Interviewer: The target is a gene transfer agent family protein from Devosia: MHNAFFGDRERDFSLTPHLIPELEKLTGKEIAAIIEGTRRMGYAEMVHAVRLGLIGAGAHPQEAAELVQTYVEAHPLGELHLLALNILTDLWTGTSEGVTDEVAA

The starting nanobody, numbered sequentially along its chain, is: QVQLVESGGGLVQAGGSLRLSCAASGRLPSNYVVGWFRQAPGKEREFVAAILLIWDVGYYADSVKGRFTISRDNAKNTVYLQMNSLKPEDTAVYYCAAGRLSNSISTEEEYDYWGQGTQVTVSS

Modelled complex:
């Protein structure tokens, strides 16, 4: 779970594994392509990752959509990018023991 | 306990290039960020660049975008700052720092480990 000031207050983000199928449906891509697209600042990937992160932490779907829309209109794309990567970090590192820090050691 | 050691600083003419290195004494967790900050005489320390280790993604201050590139050599546990098209305004002590990934990567308080700094001087 990631916590950040978002909109008018601190909010939680939790893009849990059970939301991966919905993320794949929304983007039309497999999770590996979504991760790569997010790393490359793919707009749809970033927006869906953040929105589903809010929903996974308990936000209502309509509220989450409105929060993200307001945010992207008020903030630089780079801030959305960093937020999306923070959310994906929790998904990646919290998903299994197979995720390792020593990829290139 | 991790120690960070910067190297590669020095004197260079305007328009020139330098590559700074930040070597970590131990393995940094993959959810860590390595950042570069700089402090010119009489000024506050300012953010330069950071790299998210798990994603290999760099972020840059506006003043250095297009001129500086942050990168990682995973085999050597080292982060680099390639500085091209250097300007006299880039003159500063450059510090390497490491901390847990947060939404505030340009904020020095988010970094737990700091190097001692390396001087970069750009002459006109």
């Amino acid at each position: 779970m990631h916590n950040a000031f978002f909109g008018d207050r601190e909010r939680d983000f939790s893009l849990t594994p059970h939301l991966i199928p919905e993320l794949e449906k929304l983007t039309g891509k497999e999770i590996a392509a979504i991760i790569e697209g997010t790393r490359r600042m793919g707009y749809a990937e970033m927006v869906h990752a953040v929105r589903l992160g809010l929903i996974g932490a308990g936000a209502h779907p309509q509220e989450a959509a409105e929060l993200v829309q307001t945010y992207v209109e008020a903030h630089p794309l780079g801030e959305l990018h960093l937020l999306a990567l923070n959310i994906l970090t929790d998904l990646w590192t919290g998903t299994s023991e197979g995720v390792t820090d020593e990829v290139a050691a | 306990q991790v120690q960070l050691v910067e190297s590669g600083g020095g004197l260079v003419q305007a328009g020139g290039s330098l590559r700074l290195s930040c070597a970590a004494s131990g393995r940094l967790p993959s959810n860590y960020v390595v950042g570069w900050f700089r402090q010119a005489p009489g000024k506050e320390r300012e953010f330069v660049a950071a790299i998210l280790l798990i994603w290999d993604v760099g972020y840059y201050a506006d003043s250095v975008k297009g001129r500086f590139t942050i990168s990682r050599d995973n085999a050597k546990n080292t982060v680099y700052l390639q500085m091209n098209s250097l300007k006299p305004e880039d003159t500063a002590v450059y510090y390497c720092a490491a901390g847990r990934l947060s939404n505030s990567i340009s904020t020095e308080e988010e970094y737990d480990y700091w190097g001692q700094g390396t001087q970069v001087t750009v002459s006109s």

Designer: Every structure and outcome here is computed, and none is measured.

Interviewer: Does S30V/W55V, in the binder's CDR1 and CDR2, impair predicted binding?

Designer: Yes, severely. Binder W55 lies against target I35, R39, L85, L88, T89 and W92, with hydrogen bonds to R39, L85 and T89, while S30 only grazes target T93. The variant cannot be placed reliably. Losing the large indole ring is the likely cause, though the mutations are not separated. The starting design remains the template.

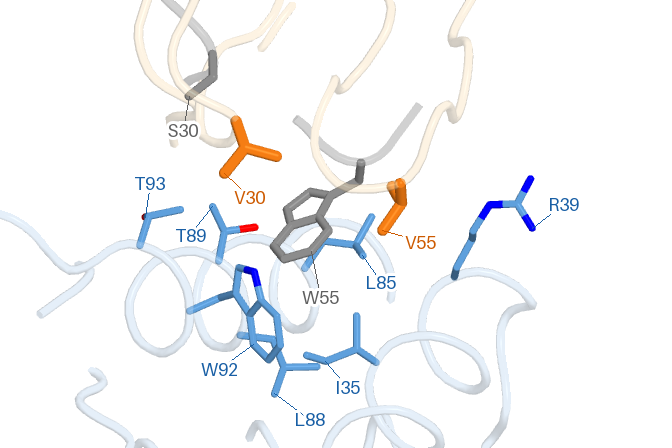
W55V/S30V near target R39, L85, T89 and W92, with old side chains gray, new ones orange and target residues blue. These views use one predicted model apiece and draw its polar contacts as dashes; the text follows the consensus of the predictions, so the two can differ.

Interviewer: Suppose Y59S were present in CDR2. Would the nanobody become a poorer binder?

Designer: Yes, a far poorer one in the prediction. The tyrosine rests on target L82 and hydrogen-bonds to its backbone and to H81. Serine makes no lasting contact, probably because it is too short, and binder L52 also loses target L82.

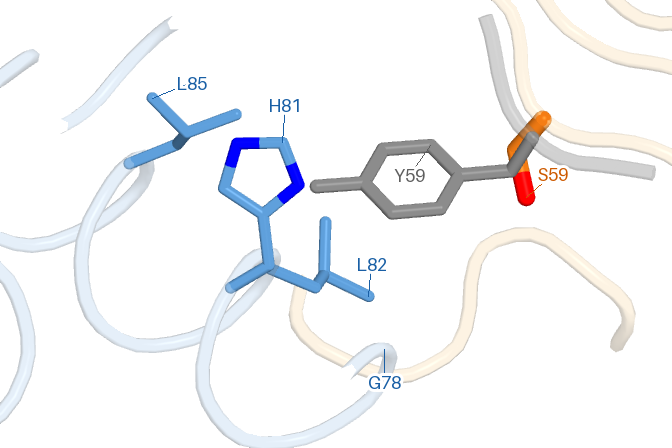
Y59S beside target H81, L82 and L85.

Interviewer: Does the CDR2 variant V57Q bind more tightly or more loosely than the template?

Designer: More loosely, as modelled. Glutamine keeps valine's contact with target L85 and adds H81. However, binder W55 and Y59 lose their hydrogen bonds to the target backbone, which may outweigh the gains here and elsewhere.

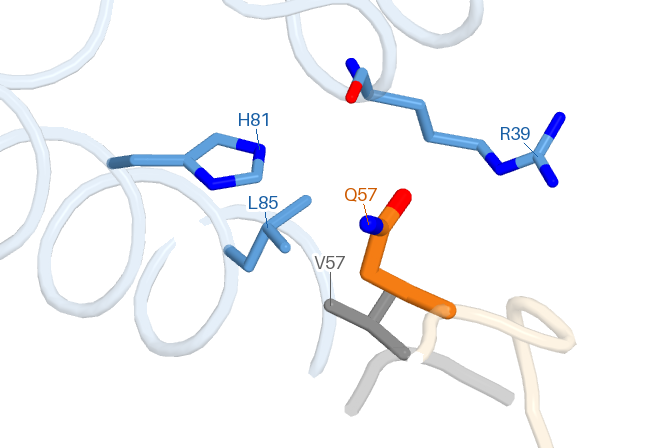
V57Q with target R39, H81 and L85.

Interviewer: Does L52N, also in CDR2, impair binding?

Designer: Yes, predicted binding suffers greatly. Leucine sits against target L82 and L85, and with asparagine no dependable arrangement emerges. A polar amide presumably suits these two helix leucines poorly.

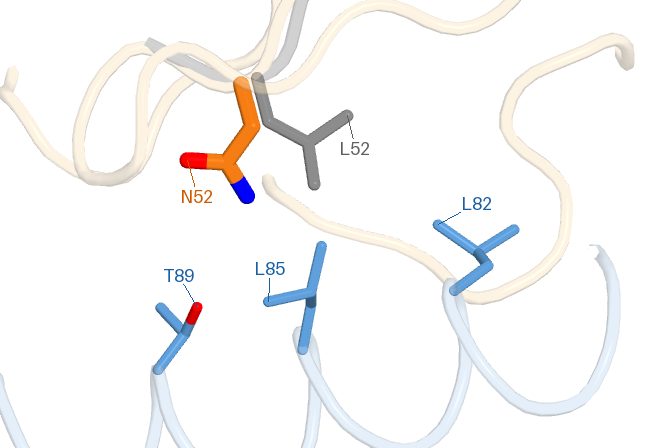
L52N near target L82, L85 and T89.

Interviewer: Suppose CDR3 carried L101V. Would binding be poorer?

Designer: Yes, it is predicted to be. Leucine leans on target N86 and T89, whereas the shorter valine makes only a backbone hydrogen bond to N86. Neighbouring binder S102 loses its own bond to that residue, so leucine's reach may help seat the loop.

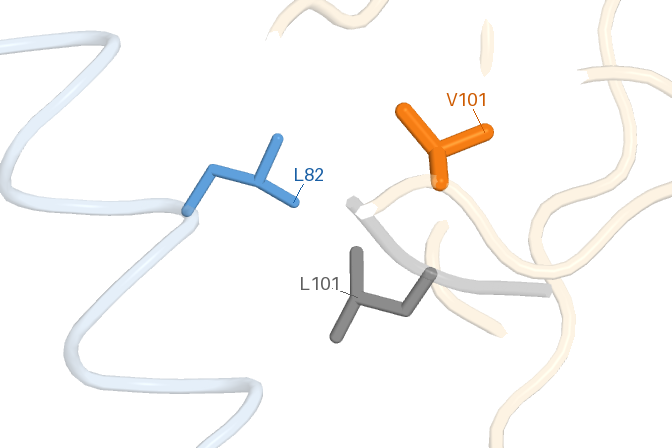
L101V near target L82, with the old binder laid onto the new pose.

Interviewer: With I54L in CDR2, is binding tighter or looser?

Designer: Tighter, by prediction, and this becomes the template. Isoleucine touches target W92, while leucine touches both W92 and T89. Moving the branch farther from the backbone seems to fit this stretch of helix better while keeping the side chain hydrophobic.

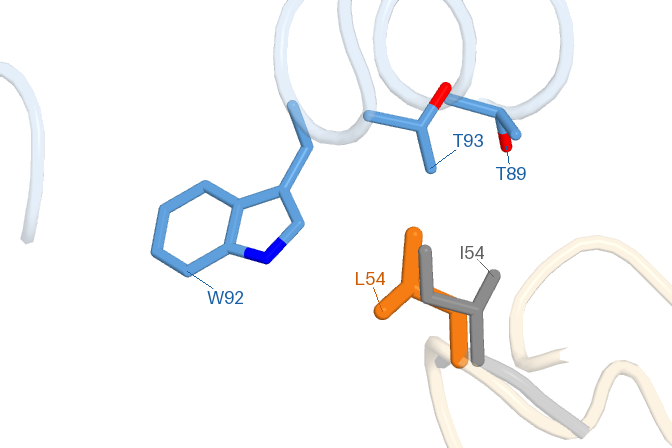
I54L beside target T89, W92 and T93.

Interviewer: Does P29V/Y59T, spanning CDR1 and CDR2, impair binding?

Designer: Yes, computed binding is much weaker, and the binder shifts position. Proline has no stable contact, and valine merely brushes target T100. Threonine loses the tyrosine's packing and hydrogen bonds with target H81 and L82. That echoes Y59S, although either mutation could contribute.

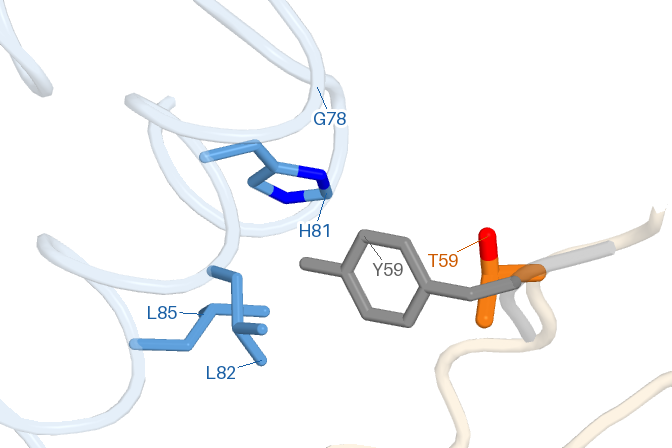
Y59T with target H81, L82 and L85.

Interviewer: Suppose P29S/N103Y were present, in CDR1 and CDR3. Would that make a poorer binder?

Designer: Yes, a much poorer one is expected. Serine gains a hydrogen bond to the backbone of target G98. Binder N103 touches target A4 and L83 and hydrogen-bonds to N86, while tyrosine lies on target N3 and A4 without that bond. The binder moves, perhaps to accommodate the ring, but this step cannot apportion blame.

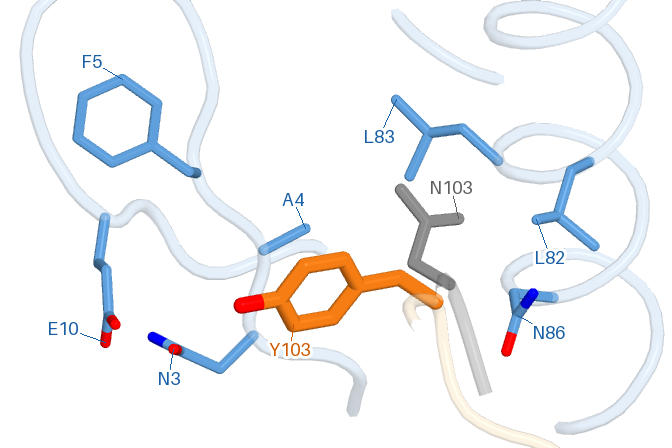
N103Y among target N3, A4, L83 and N86.

Interviewer: Does S30R/V57L, in CDR1 and CDR2, bind more tightly or more loosely than the template?

Designer: More tightly in the model, so both mutations are kept. Arginine only skims target W92 and T93. Leucine retains target R39 but lets go of L85. Elsewhere, binder L54 reaches target T93, and binder D56 and N103 gain hydrogen bonds to target R39 and H2, respectively. Binder L52 loses its packing, and Y59 its bond to target H81. The exchange appears favorable, but neither mutation can be credited alone.

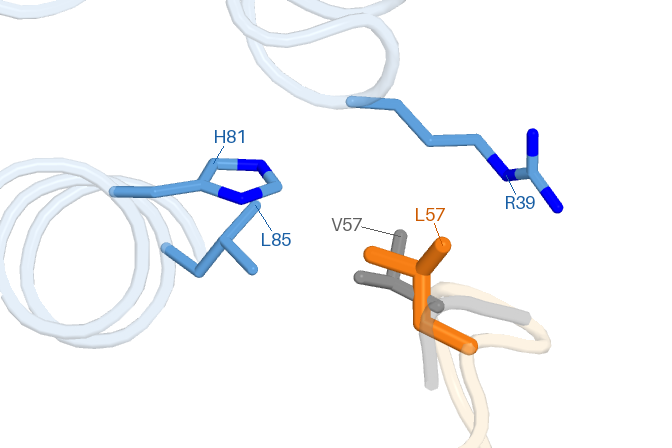
V57L near target R39, H81 and L85.

Interviewer: Does L101F in CDR3 impair binding?

Designer: Yes, predicted binding is impaired. The ring keeps target N86 but trades T89 for L82 and L85, and binder N103 loses its bond to target H2. Both valine and phenylalanine give up T89, suggesting that fit matters more here than hydrophobic bulk.

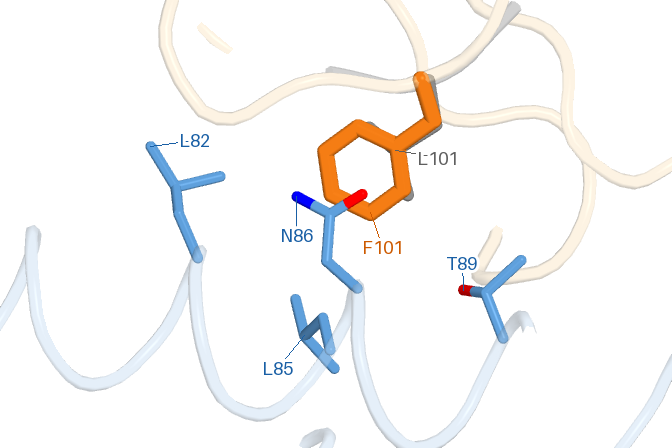
L101F with target L82, L85, N86 and T89.

Interviewer: Suppose CDR2 carried L54V. Would binding be poorer?

Designer: Yes, far poorer as computed. Valine still meets target W92 and T93 but misses T89, and binder L57 loses target R39. Like isoleucine, valine branches close to the backbone, which may limit its reach.

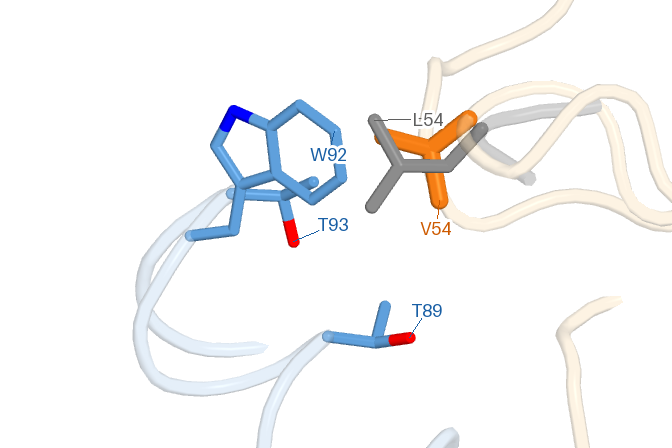
L54V beside target T89, W92 and T93.

Interviewer: And is the L54Y variant tighter or looser than the template?

Designer: Much looser, the prediction says. Tyrosine contacts target W92 and hydrogen-bonds to it, but gives up T89 and T93. The binder is displaced, and its W55 loses target W92. The ring is probably too bulky for this spot.

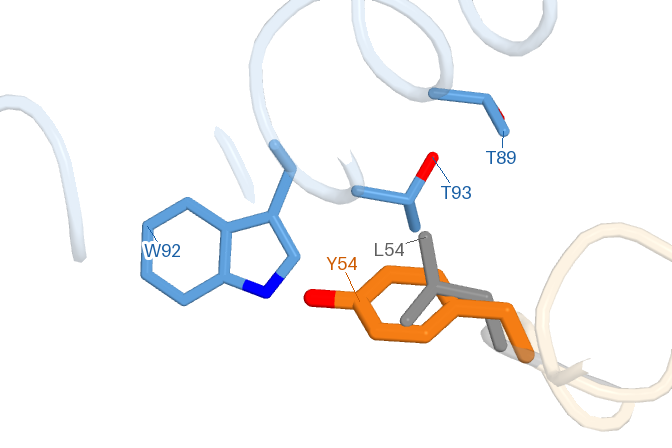
L54Y beside target T89, W92 and T93.

Interviewer: Does I105V in CDR3 impair binding?

Designer: No, it improves predicted binding and joins the template. Neither the template's isoleucine nor the valine holds a consistent target contact. Nearby, binder N103 exchanges its hydrogen bond to target N86 for one to the backbone of N3, and settles against A4. The effect may be indirect, since contacts at position 105 do not explain it.

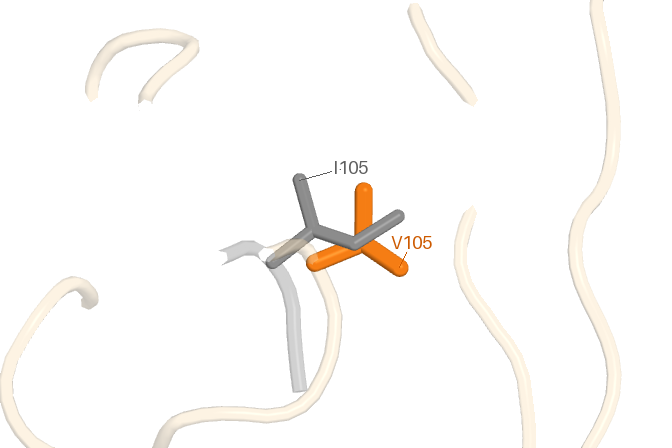
I105V, with no target residue close enough to be drawn.

Interviewer: Suppose N103L were present in that loop. Would the binder be poorer?

Designer: Yes, far poorer by prediction. Leucine touches target A4 and L83, but its side chain cannot make asparagine's hydrogen bonds to target H2 and N3. Binder L101 also loses target T89. Hydrophobic contact apparently cannot replace those polar links.

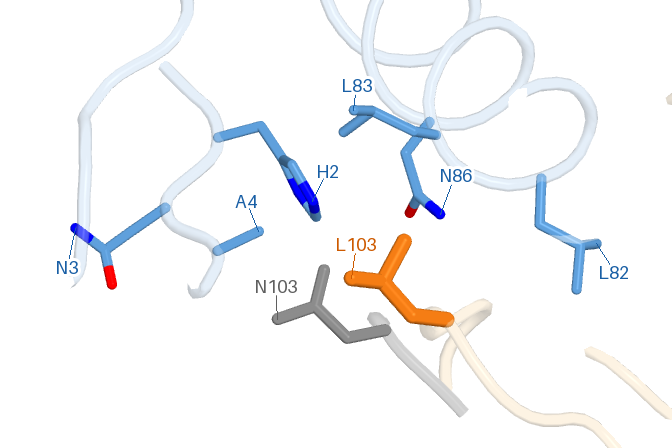
N103L among target H2, N3, A4 and L83.

Interviewer: Does the CDR1 variant Y32F bind more tightly or more loosely?

Designer: Neither; it is predicted to bind about as well, and the template keeps tyrosine. Phenylalanine loses the contact with target V99, while binder R30 gains packing and a backbone hydrogen bond with target E97. These changes may offset each other.

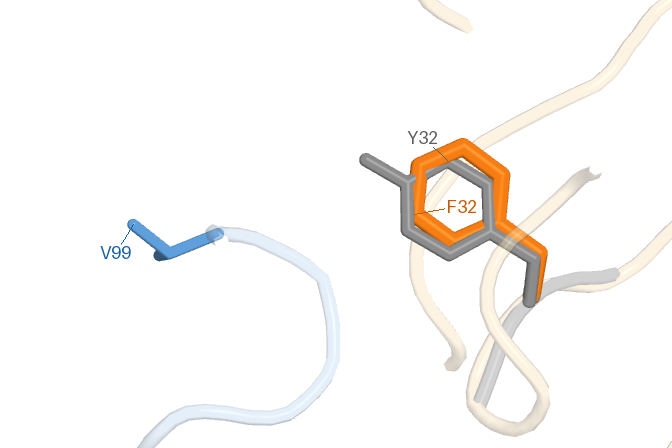
Y32F near target V99.

Interviewer: Does R30L/N103D, in CDR1 and CDR3, impair binding?

Designer: Yes, modelled binding is weaker. Leucine, like arginine, hardly reaches target T93. Aspartate only grazes target H2, A4, L82 and N86, without asparagine's hydrogen bonds, and binder W55 loses target W92. Replacing an amide donor with a negative charge could be responsible, but that mutation is not isolated.

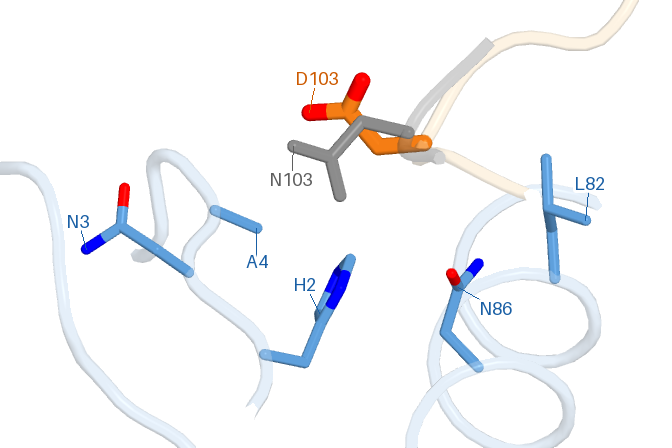
N103D among target H2, N3, A4 and N86.

Interviewer: Which design is best overall?

Designer: The one carrying S30R/I54L/V57L/I105V, predicted to bind far better than the start and with a confidently modelled interface: QVQLVESGGGLVQAGGSLRLSCAASGRLPRNYVVGWFRQAPGKEREFVAAILLLWDLGYYADSVKGRFTISRDNAKNTVYLQMNSLKPEDTAVYYCAAGRLSNSVSTEEEYDYWGQGTQVTVSS

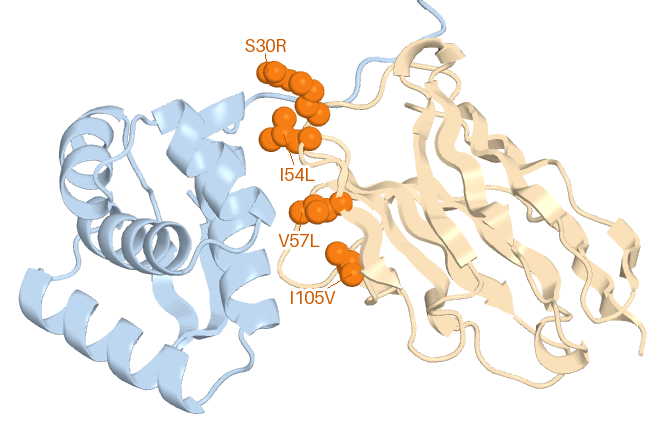
The whole final complex, with the target pale blue, the binder pale orange and side chains that differ from the start as orange spheres.

Interviewer: What does this target want from a binder?

Designer: The predictions favor a hydrophobic CDR2 against the target's helices. At its centre is the large aromatic W55, flanked by leucine at 54, on target T89, W92 and T93, and leucine at 57, on target R39 and L85. In CDR3 they favor leucine at 101 against target N86 and T89, a backbone hydrogen bond from S102 to target N86, and a small neutral amide at 103 for target H2, N3 and A4. Valine is preferred to isoleucine at 105, while position 32 accepts tyrosine or phenylalanine.

They argue against shrinking binder W55 or Y59, placing polar amides at 52 or 57, using valine or an aromatic ring at 54 or 101, and replacing N103, although the W55 evidence comes from a paired mutation. Binder L52 and Y59 make no steady contact in the final model, but the earlier steps favor keeping both.